Q: What surface does the minibinder cover on this target, an ArsR family transcriptional regulator from a Nitrososphaeria archaeon?

Target: MLENELIDRVADVLGALGNRTRLRIIKLIAETDRPLHIKALSRALKVRYSAIYRHVATLRKAGIVTVHEVGRSRVVALRHQKELDDLLKIATQFTK

Starting binder: MSSSDRSPAEKFAAYEAMLESLDQAFNRYARRRTARADRILDDAMMSLHDAYERNSIDEVEAAFERLLRKMIRELQQ

The predicted pose of the binder on its target:
């Protein structure tokens, strides 16, 4: 059962997931099964680097991804990949 | 020099702070979210990233001041 004190935090997590581009970012990282550079996300999704940066910032703030350095580039990894995958699979049950 | 003694983690943190400053300046000075404003931010962030890949952190910090001023000026045009 969702406790009252967790409502805002859970809403922040779900709000961060409630965007087509952010879901595509998550899907791409999960499918590649490794951290990805923001430039690679930008190229693959055909979205400007700065827009990917801002989307990643939203995901990071919500605790969904981590950002760290590999070879002087920012790389993005899923923080709780199994749990996130389970959540999104359940969400598909609500689609027609 | 004392700045050359920064750890890799400290250098990365400085780079992240500069990226955040560009984002904050964009939020502050862009009147409307337009395709032109988005290109200005994108150019600044990519320039900073390219500088970080190729240069010492001291050189990147020097370049950052110019990039920030340029971005703000372009947003206000």

A: Its first two helices cover an arginine-rich patch, including the target's helical Y49, S50, Y53 and R54 and its strand residues H68, E69 and R74. Every structure here is computed, as is every verdict on binding; none is measured.

Q: Binder F12 packs against target H68, E69 and R74, D23 pairs with target R54, and M45 lies on target Y49, S50 and Y53. Would F12->L/D23->Q/M45->Q make a stronger or weaker binder?

A: Much weaker, by prediction, with no reliable pose. Losing a ring, a charge and a hydrophobic side chain together leaves the blame unassigned.

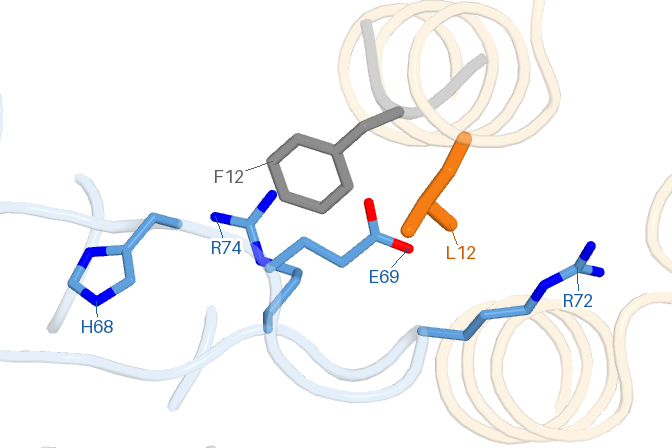
F12->L overlaid on the earlier pose near target H68, E69 and R74, with the old side chain gray, the new orange and target residues blue. The close-ups each come from a single predicted structure, whose polar contacts are dashed; the description keeps to bonds found in a majority of the models.

Q: Binder Y15 rests on target R74. Does Y15->F give the target a stronger partner?

A: Yes, a stronger one is predicted, and it becomes the current lead. The ring stays on R74, while binder H49 gains a hydrogen bond to target Y49 and binder E53 a salt bridge to target K39. The hydroxyl appears dispensable.

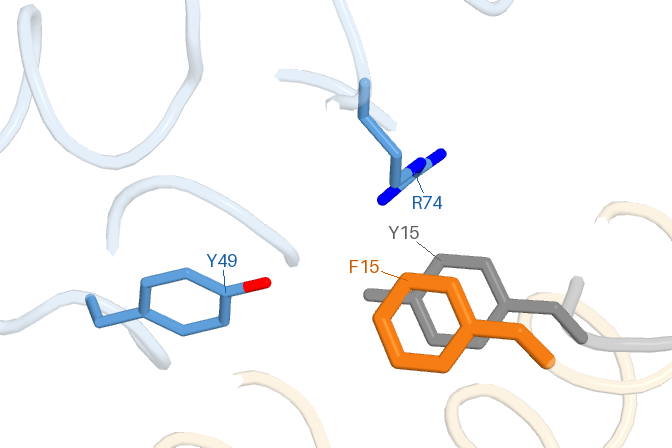
Y15->F with target Y49 and R74.

Q: What effect does F12->L have alone, replacing the ring on target H68, E69 and R74?

A: Unfavourable: predicted binding suffers. Leucine reaches only R74, and binder D42 and Y52 lose contacts with target S50 and R72, respectively. The broad ring probably helps seat the whole binder.

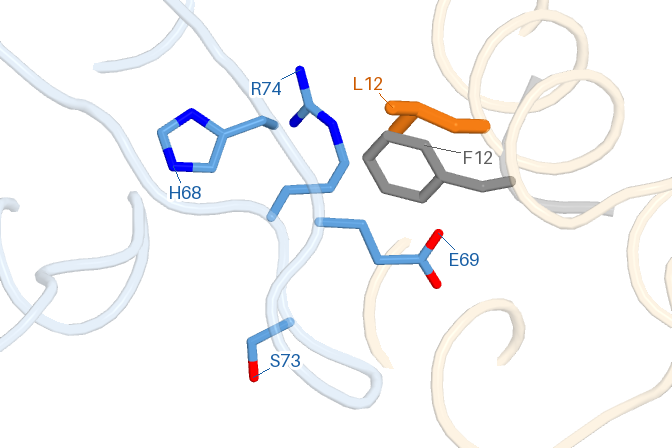
F12->L beside target H68, E69 and R74.

Q: Binder F15 touches target R74, L41 touches target S50, and D42 bonds to target R48, S50 and the Y49 backbone. Should we expect F15->W/L41->H/D42->T to improve the current lead?

A: No, expect a steep decline, with no dependable pose. Losing the aspartate's hydrogen bonds could be responsible, but so could either new ring.

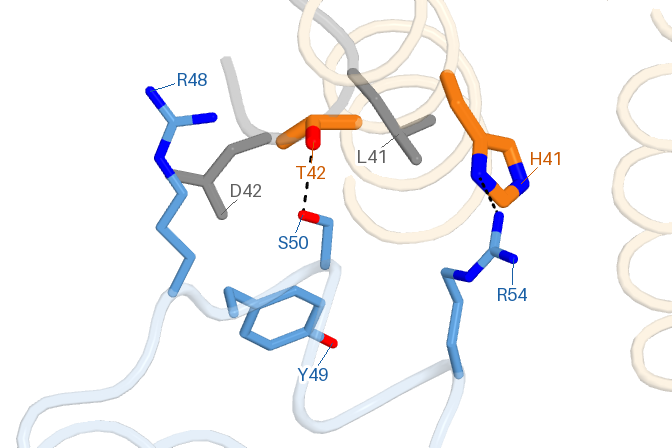
D42->T and L41->H near target R48, Y49 and S50.

Q: Binder L19 packs on target Y53 and R74, binder R39 grazes target R48, and E59, in the binder's third helix, has no lasting contact. Is L19->S/R39->K/E59->D stronger or weaker?

A: Stronger in the predictions, so all three carry forward. Serine keeps touching Y53 and hydrogen bonds to R74, while binder H49 gains contacts with target S73 and the R72 backbone. The other two mutations add no contacts of their own. A small polar group plausibly suits the arginine, though its contribution is not isolated.

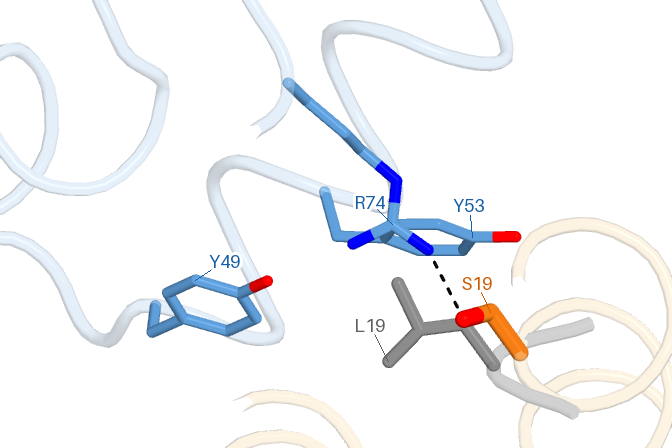
L19->S with target Y53 and R74.

Q: Binder F15 and S19 meet target R74, and binder K39 skims target R48. Does reverting them with F15->Y/S19->L/K39->R give a stronger partner?

A: No, a far weaker one is predicted. Position 19 loses its hydrogen bond, binder H49 loses both of its own, and binder E53 leaves target K39. Since D59 remains, the earlier gains probably depend on the reverted positions.

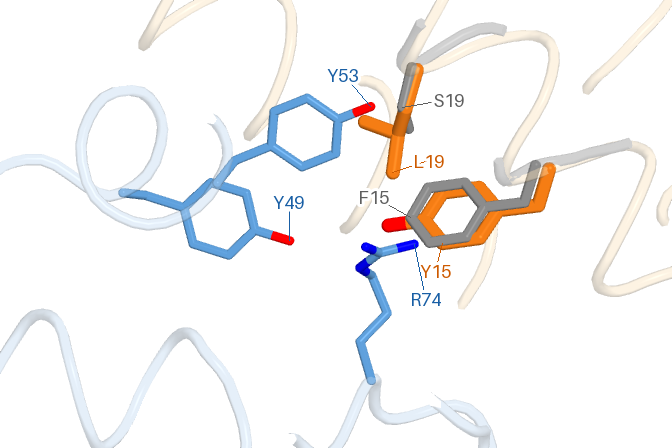
S19->L and F15->Y near target Y53 and R74.

Q: Binder E20 makes a backbone hydrogen bond with target Y53, D38 brushes target R48 and S50, and binder E53 pairs with target K39. How does E20->I/D38->E/E53->Y affect binding?

A: Very unfavourably, as modelled, and no convincing pose emerges. The lost salt bridge is one suspect among several.

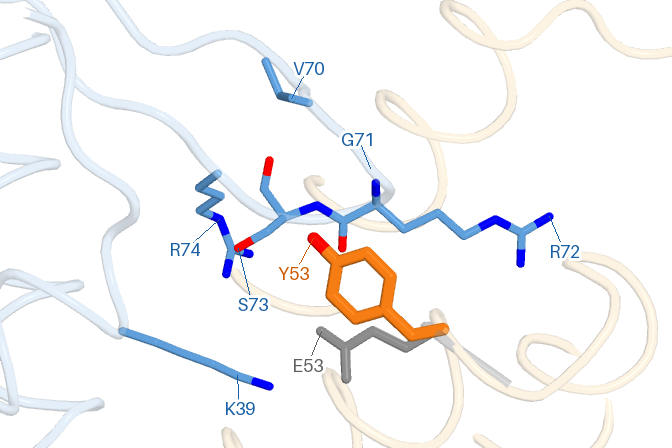
E53->Y overlaid on the earlier pose near target K39 and R72.

Q: Binder E16, in the first helix, forms salt bridges with target R60 and R74. Should we expect improvement from E16->D?

A: No, expect a decline. Both bridges survive, although binder D23 slips off target Y53. A shorter acid may fit less comfortably, but the contacts do not clearly explain the result.

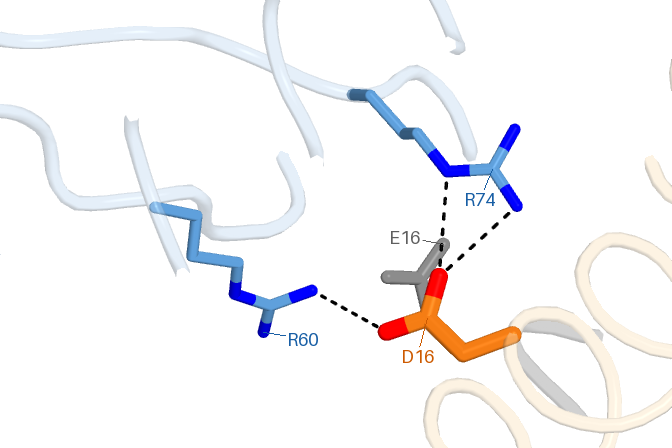
E16->D with target R60 and R74.

Q: Further along that helix, binder F26 packs on target R54. Would you call F26->L stronger or weaker?

A: Weaker, by prediction. Leucine hardly reaches R54, suggesting that the arginine is better covered by a broad aromatic face.

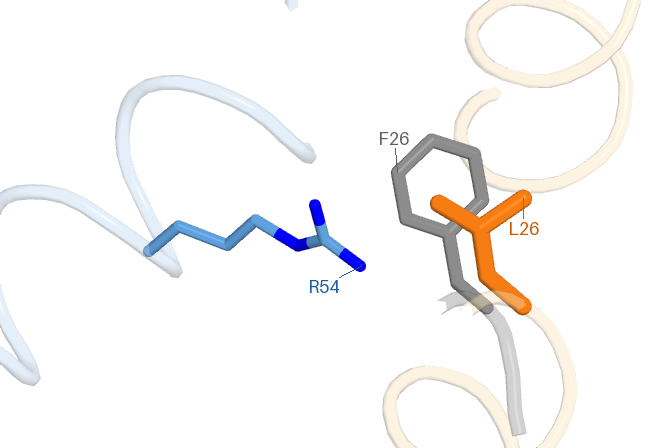
F26->L beside target R54.

Q: Binder E53, in the second helix, pairs with target K39 and leans on target R72. Does E53->Y alone give a stronger partner?

A: No, predicted binding is far weaker, with no trustworthy pose. This mutation could account for its earlier triple's decline by itself. A bulky neutral ring probably cannot replace an acid between two basic residues.

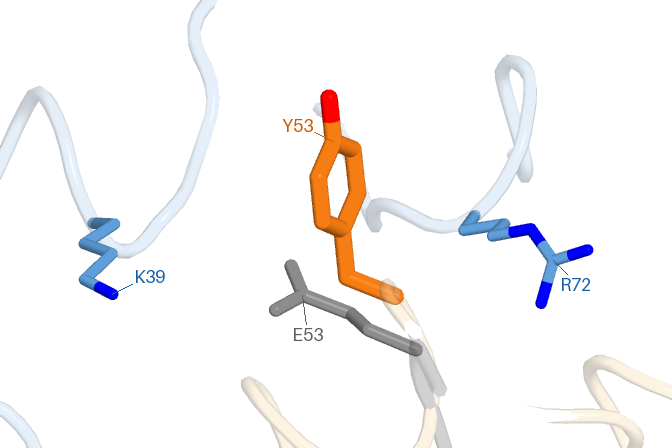
E53->Y near target K39 and R72.

Q: Binder F12 covers target H68, E69 and R74, D42 bonds to target Y49 and S50, and Y52 bonds to target E69 and R72. Characterise the effect of F12->H/D42->S/Y52->Q.

A: Strongly unfavourable: the predictions find no settled pose. Three well-connected residues change at once, so their contributions cannot be separated.

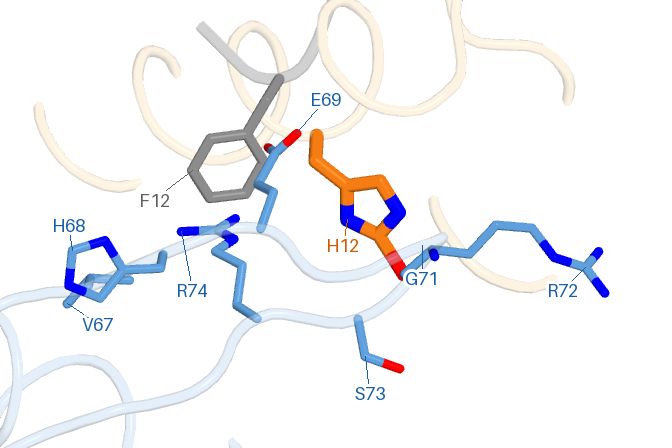
F12->H near target H68, E69 and R74.

Q: Binder F12 still sits on target H68, E69 and R74, but the current lead now has S19. Should we expect F12->L to help here?

A: No, expect a large decline, this time without a reliable pose. Seeing a drop in both backgrounds reinforces the inference that this site needs the ring.

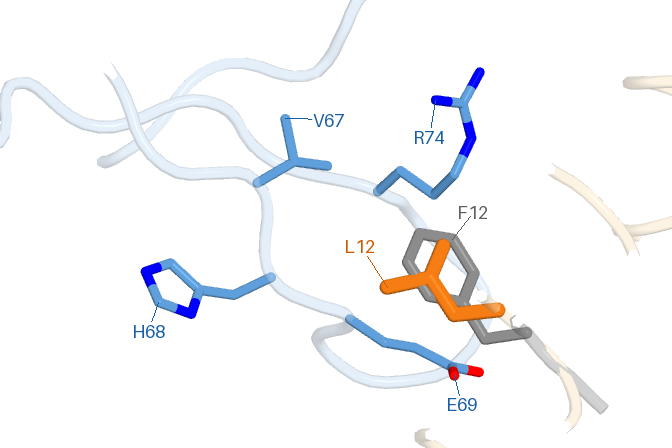
F12->L near target V67, H68, E69 and R74.

Q: Binder E16 bridges target R60 and R74, M45 spans target Y49, S50 and Y53, and Y52 meets target E69 and R72. Is E16->D/M45->V/Y52->L stronger or weaker?

A: Far weaker in the modelling, which yields no credible pose. E16->D is already unfavourable alone; valine's short reach and the loss of tyrosine's hydroxyl may add to that.

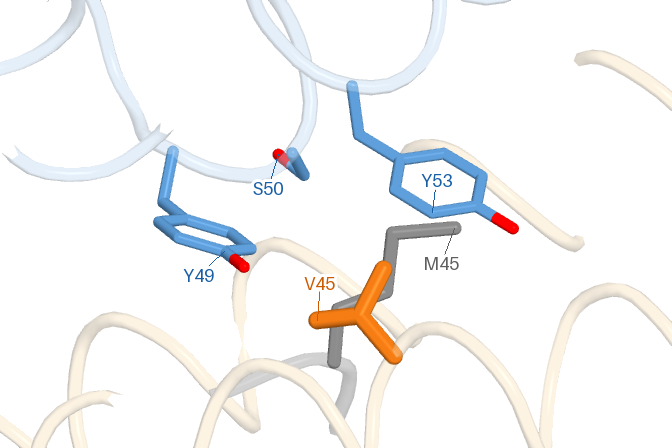
M45->V near target Y49, S50 and Y53.

Q: Binder K39 skims target R48, D42 bonds to the backbone of target Y49 and S50, and M46 packs on target Y49. Does K39->I/D42->I/M46->E make a stronger partner?

A: No, a much weaker one is predicted, with its placement unresolved. Isoleucine's side chain cannot accept hydrogen bonds, and glutamate puts charge against an aromatic ring; either might contribute.

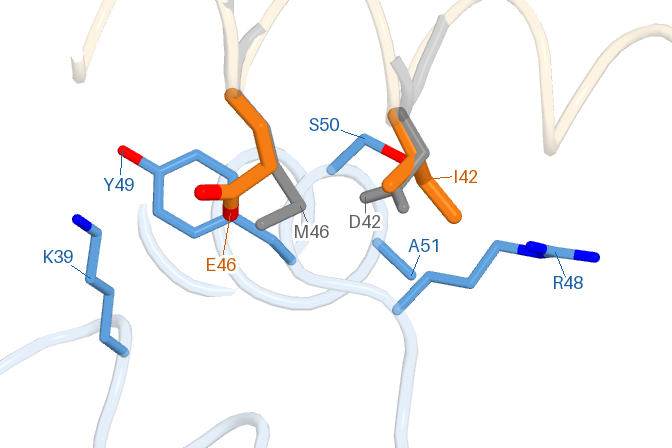
D42->I and M46->E overlaid on the earlier pose near target R48, Y49 and S50.

Q: Returning to binder E16 and its salt bridges with target R60 and R74, what effect does E16->N have?

A: Favourable: predicted binding improves, making this the current lead. One hydrogen bond to R74 replaces both bridges. Binder D23 leaves target Y53, as with E16->D, so that shift cannot explain their opposite outcomes. A neutral amide seems to suit this spot better than either acid, for reasons the contacts leave unclear.

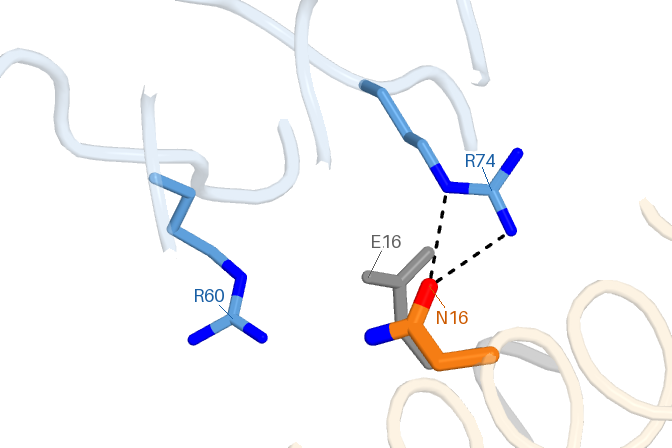
E16->N with target R60 and R74.

Q: Binder S56 sits in a loop without steady target contact. Should we expect improvement from S56->D?

A: No, expect no meaningful change. Aspartate also finds no partner, which probably explains it, and the current lead keeps serine.

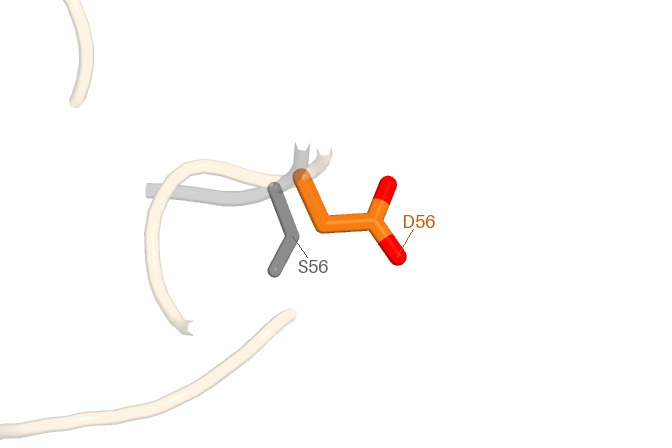
S56->D, with no target residue close enough to draw.

Q: Which design is best overall?

A: The one carrying Y15->F/E16->N/L19->S/R39->K/E59->D, predicted to bind far better than the start, with a confidently modelled interface.

Final binder: MSSSDRSPAEKFAAFNAMSESLDQAFNRYARRRTARADKILDDAMMSLHDAYERNSIDDVEAAFERLLRKMIRELQQ

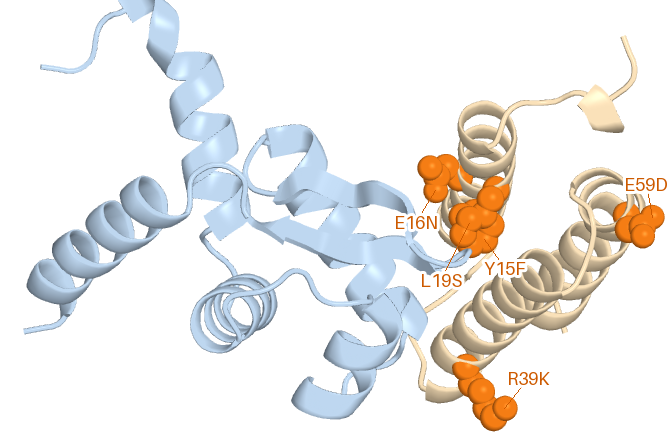
The final complex, with the target pale blue, the binder pale orange and side chains that differ from the start as orange spheres.

Q: What does this target want from a binder?

A: The predictions favor phenylalanines at binder positions 12 and 15 against target R74, and at 26 against target R54. They also favor small, neutral hydrogen-bonding partners for R74: asparagine at 16 and, less certainly, serine at 19. Opposite target K39, they favor keeping the acid at binder 53.

Binder D23 pairs with target R54, D42 bonds to the backbone of target Y49 and S50, M45 and M46 cover target Y49, and Y52 bonds to target E69. These look worth keeping, though they change only in combinations. Binder H49, never mutated, links target Y49 and R72.

The predictions argue against leucine at binder 12 or 26, aspartate at 16, tyrosine at 53, and assuming that every target arginine is best met by an acid.